The target is a CRM domain-containing protein from Lactobacillaceae.

Target sequence: MIIKGKKNSFLRGKAQTIKPLIQIGHEGLSDNLLDQIELQVNKNELIKISLLQNTMVDANGLIDALTEFDDQIVPVQTIGSKVVIYKKAPKIKNRKISLELEKI

Starting minibinder: SEEDMTSTQLEALAEKVKPAQRRTLASLAGNGVSPAEVKRIRRKAIIIVWQFEEMIKATKARE

A model of the two together, with the target as the first chain:
């Protein structure tokens, strides 16, 4: 799934002010890390992930893994070692950014 | 033994593993394995592919 145009620009704008909640280092991708990513993206809808310099896999490898993990995850942007992903929250109470996107 | 694979050999192996994993996951779903169990197995497959990508990059750095 890909978000284009004004909706993507909106998400990129929101992403400028969020801090990385999740960091991927030398331990790489694990069950615990995937649990944390799932929890955070389901709650916050837009999250930023840092690839620390001691990881060997790049942003494209992370995006491929995450979209295989959950086909509702949408890559928004890659800036240096940071990847921004979006997912519409499954729980209605957590749908804030997704509601804003519907108005665009 | 070919424990010291080149990055090209590792890439070729990964390209064989990925479709085999997809076939296995499809077979499990088609044989009535619960969606929760299929998801758990998919997560392990994703981690294995990630480990392949790490090995490939580490090997390229040494080449």
């Amino acid at each position: 799934m890909i978000i284009k145009g004004k909706k993507n620009s909106f998400l990129r704008g929101k992403a400028q002010t969020i801090k990385p909640l999740i960091q991927i280092g030398h331990e790489g991708l694990s069950d615990n890390l995937l649990d944390q990513i799932e929890l955070q993206v389901n709650k916050n809808e837009l999250i930023k992930i840092s690839l620390l310099q001691n990881t060997m896999v790049d942003a494209n490898g992370l995006i491929d893994a995450l979209t295989e993990f959950d086909d509702q995850i949408v890559p928004v942007q890659t800036i240096g070692s940071k990847v921004v992903i979006y997912k519409k929250a499954p729980k209605i109470k957590n749908r804030k950014i997704s509601l804003e996107l519907e108005k665009i | 033994s070919e424990e010291d694979m080149t990055s090209t050999q590792l890439e070729a192996l990964a390209e064989k593993v990925k479709p085999a994993q997809r076939r296995t996951l499809a077979s499990l779903a088609g044989n009535g394995v619960s969606p929760a169990e299929v998801k758990r197995i998919r997560r392990k497959a994703i981690i294995i592919v990630w480990q392949f990508e790490e090995m490939i990059k580490a090997t390229k750095a040494r080449e």

All structures and binding effects described here are computed, not measured.

The first variant combines R43I and E54L in the binder's second helix. Predicted verdict: a loss against the start, which remains the reference. Binder R43 forms salt bridges with target D31 and D35, hydrogen-bonds to the D31 backbone and lies against L34 and F69, while binder E54 touches target V57. The variant cannot be placed reliably. Losing the salt bridges is a plausible cause, but either replacement could contribute.

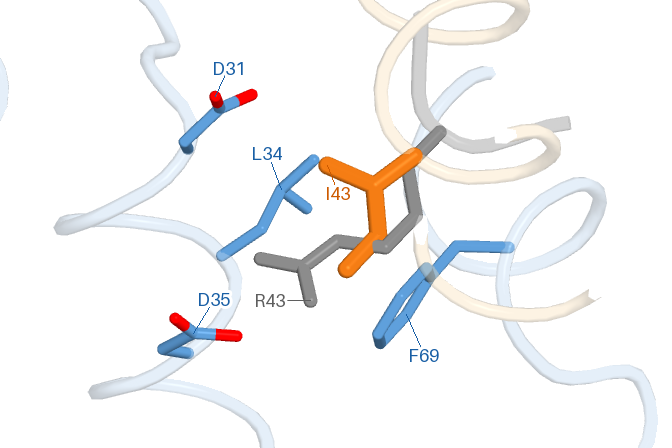
R43I beside target D31, L34, D35 and F69, with the old side chain gray, the new one orange and target residues blue. Throughout, dashed lines are the polar contacts of just the one model drawn; the text goes by what most predictions agree on, which may be fewer bonds.

With W50I, predicted binding deteriorates relative to the reference. The tryptophan spreads across target I24, G28, L29, V57 and L62, and without it no convincing pose emerges. Isoleucine is probably too small for so broad a nonpolar patch.

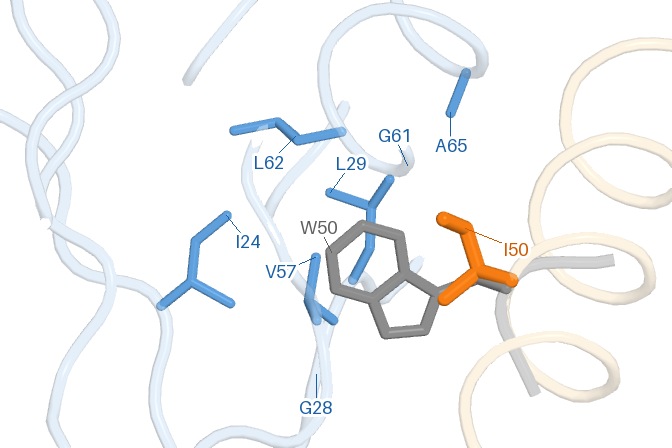
W50I among target I24, G28, L29, V57 and L62.

The modelled interaction between the target and the I46T, E54K variant suffers. Binder I46 sits against target A65, E68 and F69, where a hydroxyl may be unwelcome. However, the charge beside target V57 is also reversed and the new pose is uncertain, so the causes cannot be separated.

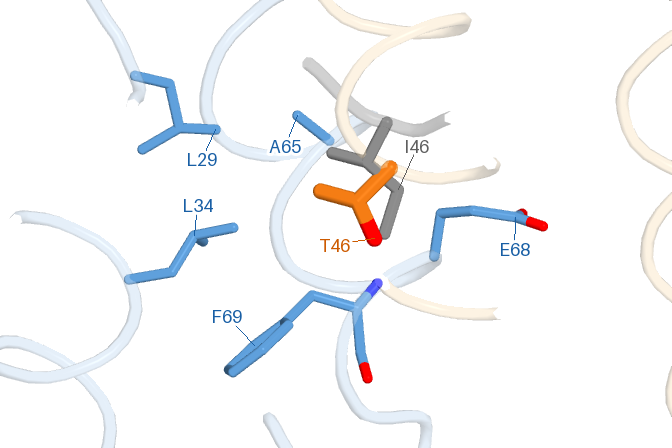
I46T near target L34, A65, E68 and F69.

Next comes R43K. Predicted verdict: a large gain, making this the reference. Lysine gives up the backbone hydrogen bond but keeps the salt bridges to target D31 and D35 and the packing against L34 and F69. Binder K39 and R42 now also reach target F69, and binder E53 meets target V57. The slimmer cation may let the whole helix settle more closely.

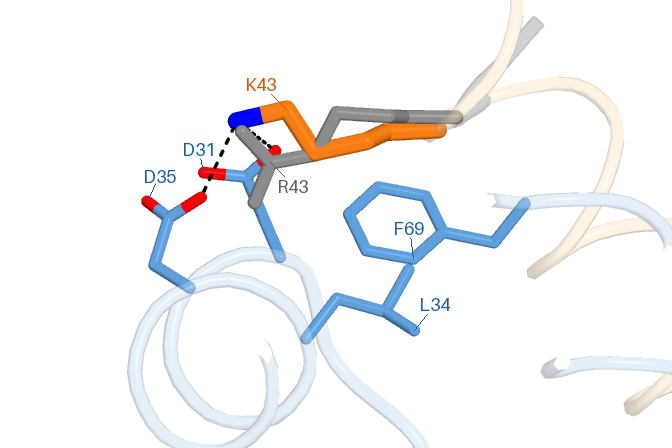
R43K with target D31, L34, D35 and F69.

For W50L with E54L, computed binding falls below the reference. L50 reaches only target L29 and G61, while L54 keeps target M56 but loses V57. Binder E53 and K57 also lose their packing on that target loop. The shrunken footprint at position 50 is a likely contributor, though it is not isolated here.

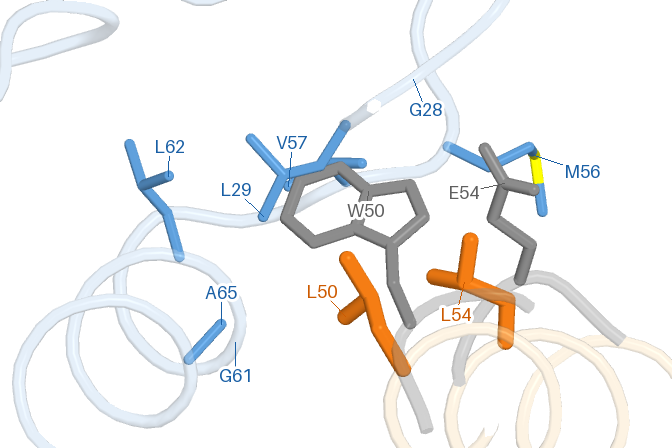
W50L and E54L near target L29, M56, V57 and G61.

The target's predicted interaction with the E54D, K57T variant suffers badly. In the reference, binder E54 rests on target M56 and V57, and binder K57 touches M56 and pairs with target D58. The shorter aspartate may fall short of this loop, but there is no dependable pose to confirm that, and either replacement could be responsible.

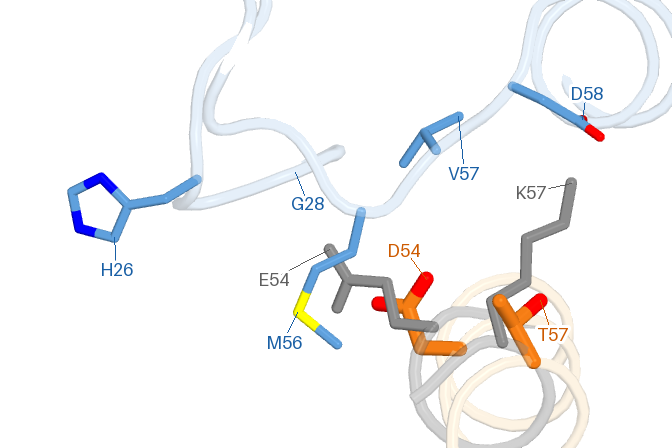
E54D and K57T beside target M56, V57 and D58.

Now take E53H with K57H. Predicted verdict: a gain, and both replacements are carried forward. Where E53 touches only target V57, H53 adds target G61 and D64, hydrogen-bonding to the latter. H57 trades the salt bridge with target D58 for a hydrogen bond to the M56 backbone.

On the binder's first helix, K18 now pairs with target D64, although E15 comes close to the same acid. Binder K39 slips off target F69, and binder E54 off target M56. Exchanging an acid for a hydrogen-bonding ring near D64 makes chemical sense, but the credit belongs to the pair.

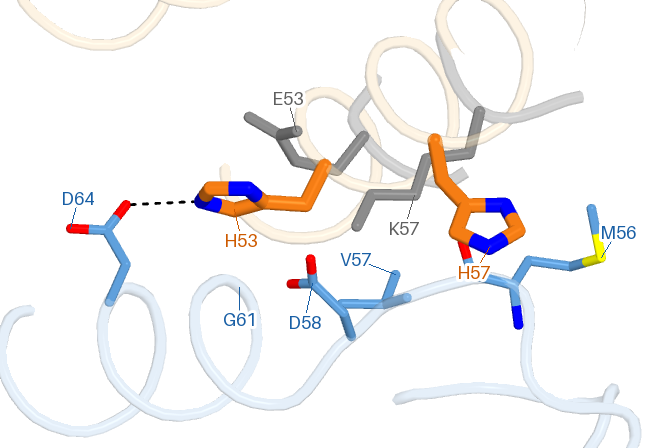
E53H and K57H with target M56, V57, D58, G61 and D64.

With I46K, expected binding deteriorates sharply, and the binder has no well-defined placement. The isoleucine nestles among target L34, A65, E68 and F69. Burying a long, charged side chain in this mostly nonpolar site probably costs more than E68 could repay.

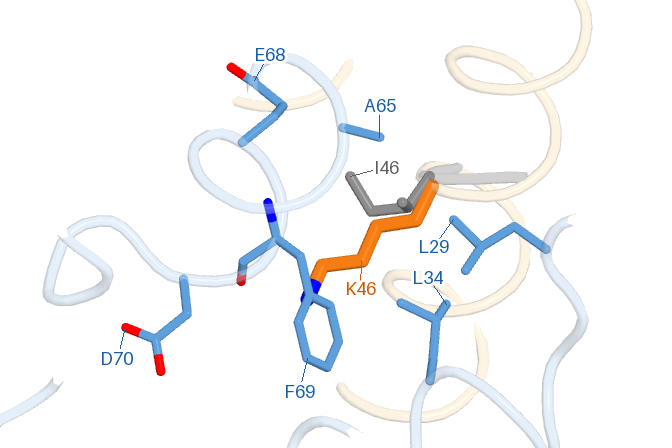
I46K, laid onto the reference pose, near target L34, A65, E68 and F69.

For the K39M, R42S variant, the computed interaction suffers heavily. Methionine cannot reproduce K39's salt bridge to target E38, and serine lacks the long chain that R42 lays against target F69. The pose is unresolved, and either loss could matter.

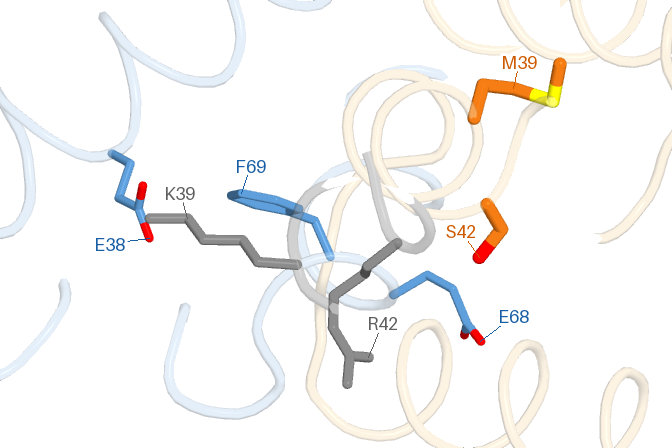
K39M and R42S, laid onto the reference pose, beside target E38, E68 and F69.

Consider I46V together with H57G. Predicted verdict: a gain, so this becomes the reference. Valine retains isoleucine's contacts with target L34, A65, E68 and F69, whereas glycine loses the hydrogen bond to target M56 and only grazes that residue. These contacts do not explain the improvement, though they suggest that a side chain at binder position 57 is dispensable.

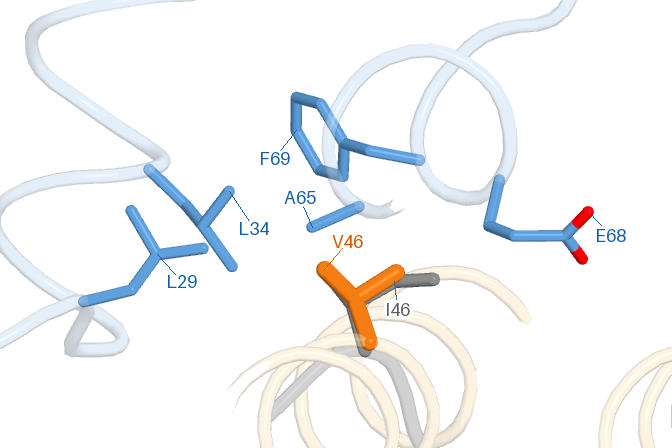
I46V among target L34, A65, E68 and F69.

For V49T, modelled binding weakens relative to the reference. Valine sits against target A65, while threonine only brushes D64 and A65. Binder A58 gains contact with target M56 and binder E15 no longer crowds target D64, yet this does not compensate. Valine and threonine are similar in size, so polarity is the likely problem.

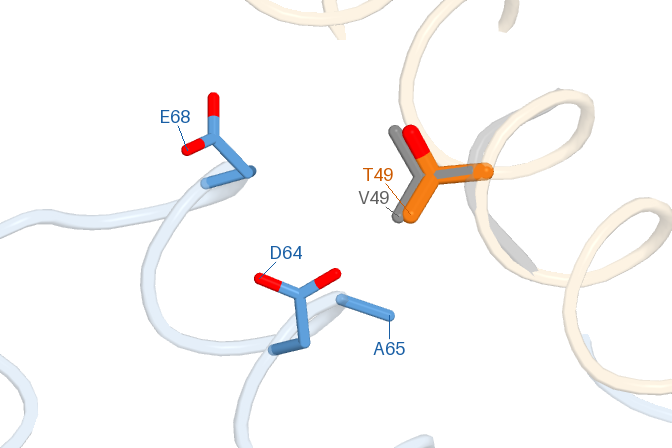
V49T beside target D64, A65 and E68.

The predicted interaction between the target and the E15H, R22V variant suffers greatly. Both replacements lie on the first helix. H15 removes the like charge near target D64 but finds no lasting partner, and V22 gives up R22's salt bridge to target E68. That bridge may outweigh both the relieved repulsion and a new contact between binder V49 and target D64.

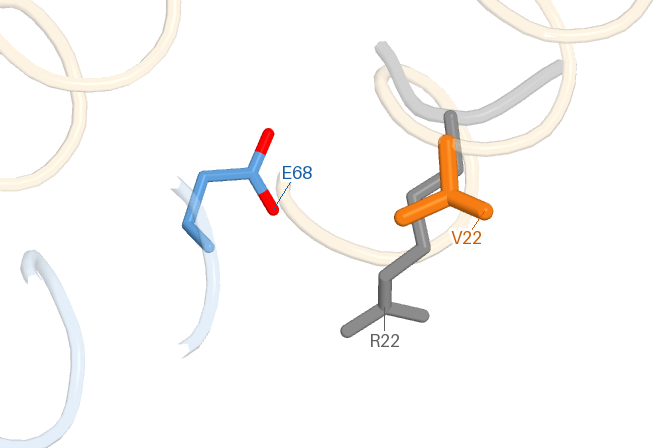
R22V next to target E68.

The next variant carries K18Y and W50R. Predicted verdict: a large loss. Binder K18 lies along target D64 and E68 and forms a salt bridge with D64, which tyrosine cannot do. Arginine, meanwhile, brings a charge to the nonpolar patch that W50 covers. Both replacements could plausibly hurt, and the variant has no reliable pose to help tell them apart.

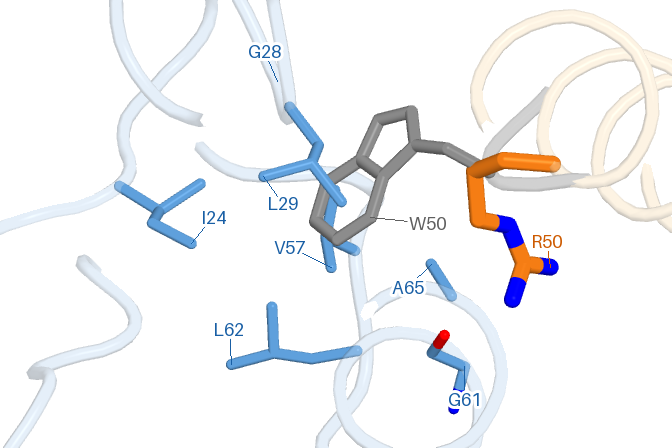
W50R among target I24, G28, L29, V57 and L62.

With T8A and S27E, computed binding stays about the same, and the reference stands. Neither first-helix position makes a persistent target contact before or after replacement, which fits the result.

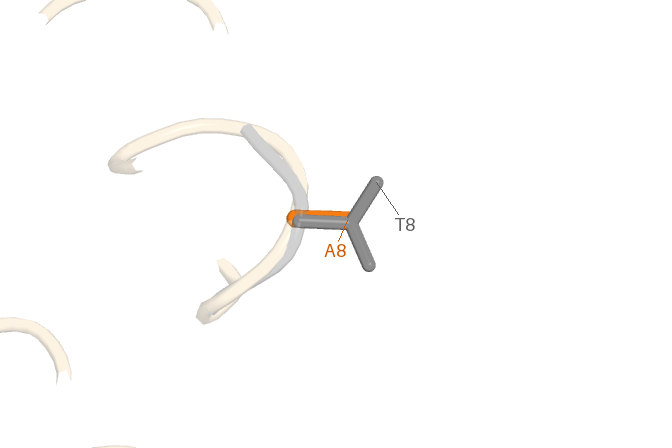
T8A, with no target residue near enough to be drawn.

The modelled interaction between the target and the V49I, A58E variant is essentially unaffected, and neither replacement is kept. Isoleucine only skims target D64 and A65, where valine rests on A65, while glutamate makes fuller contact with target M56 than alanine does. The two effects may cancel, or both may simply be small.

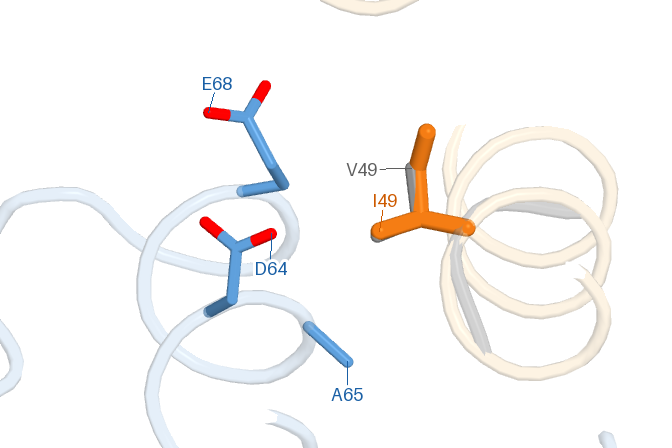
V49I beside target D64, A65 and E68.

Then there is R42Y with K43L. Predicted verdict: a large loss. In the reference, both binder residues lean on target F69, and K43 also touches target D31 and L34 and pairs with D35. The variant's placement is uncertain. As with R43I, removing the cation at position 43 is a likely cause, but again a second replacement clouds the attribution.

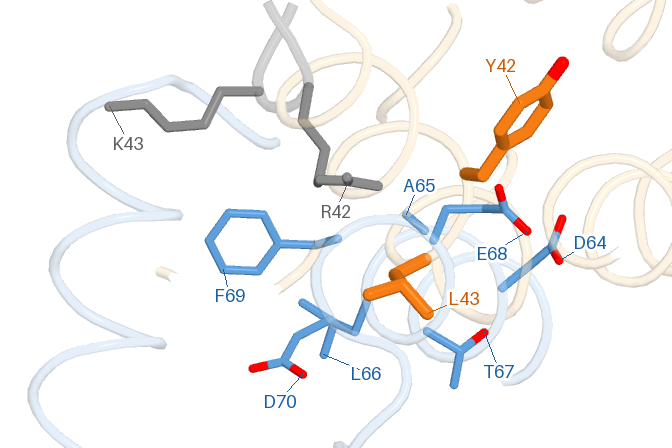
R42Y and K43L, laid onto the reference pose, near target A65, E68, F69 and D70.

With W50V, expected binding drops far below the reference. Valine keeps target L29 and V57 but misses I24, G28 and L62. Its neighbours shift too: binder I47 gains target L34, binder V49 trades target A65 for D64, and binder H53 trades target V57 for N60. Once more, a smaller nonpolar side chain seems unable to stand in for the broad indole ring.

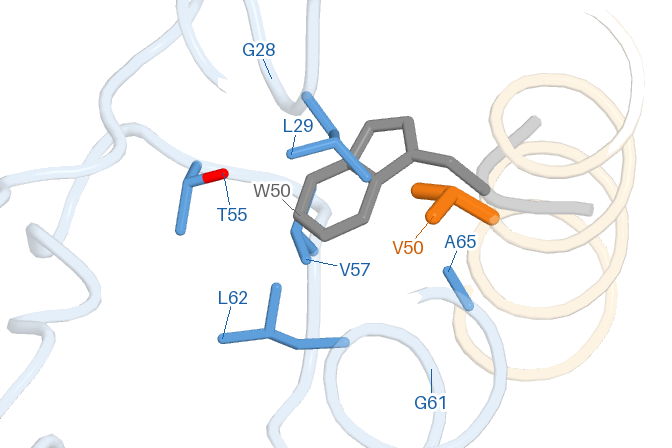
W50V among target G28, L29, V57 and L62.

The target's predicted interaction with the H53N variant suffers severely. Asparagine retains only target V57, losing the contacts with G61 and D64 and the hydrogen bond to D64. The histidine ring appears to supply the reach and shape needed to span these residues.

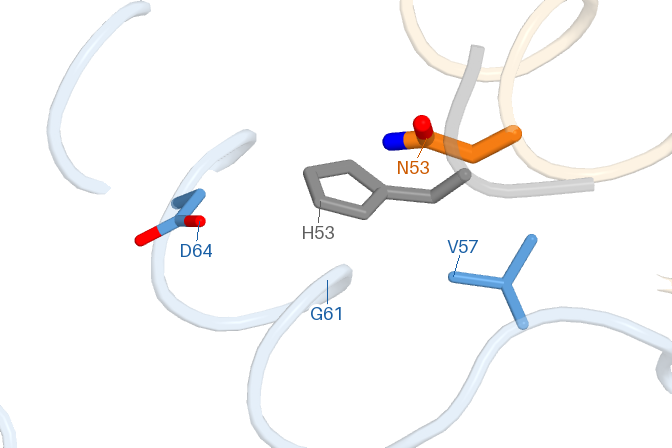
H53N with target V57, G61 and D64.

The best design overall is therefore the I46V, H57G variant, which is predicted to bind far better than the start. Relative to the starting sequence, it carries R43K, I46V, E53H and K57G.

Final minibinder: SEEDMTSTQLEALAEKVKPAQRRTLASLAGNGVSPAEVKRIRKKAVIIVWQFHEMIGATKARE

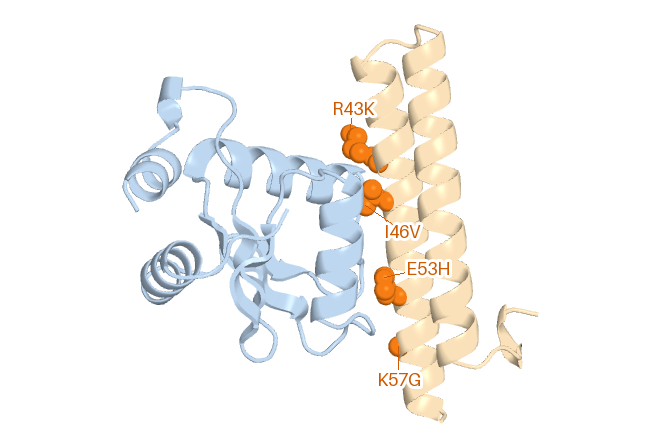
The whole final complex, with the target pale blue, the binder pale orange and side chains that differ from the start as orange spheres.

For this target, the predictions favor a helix with a nonpolar centre and charged flanks. The centre is tryptophan at binder position 50, covering target I24, G28, L29, V57 and L62, supported by valine or isoleucine at 46 and 49 near target A65. Lysine is preferred over arginine at 43, facing target D31 and D35, and histidine at 53 reaches target D64. On the less direct evidence of paired replacements, the predictions also favor keeping binder K18, R22 and K39 opposite target D64, E68 and E38, respectively, along with binder R42 on target F69 and binder E54 on target V57.

Binder positions 8, 27 and 58 appear tolerant, and 57 accepts glycine. The predictions argue against a smaller or charged residue at 50, polar side chains at 46 or 49, asparagine at 53, and removing the cations that face the target's acids.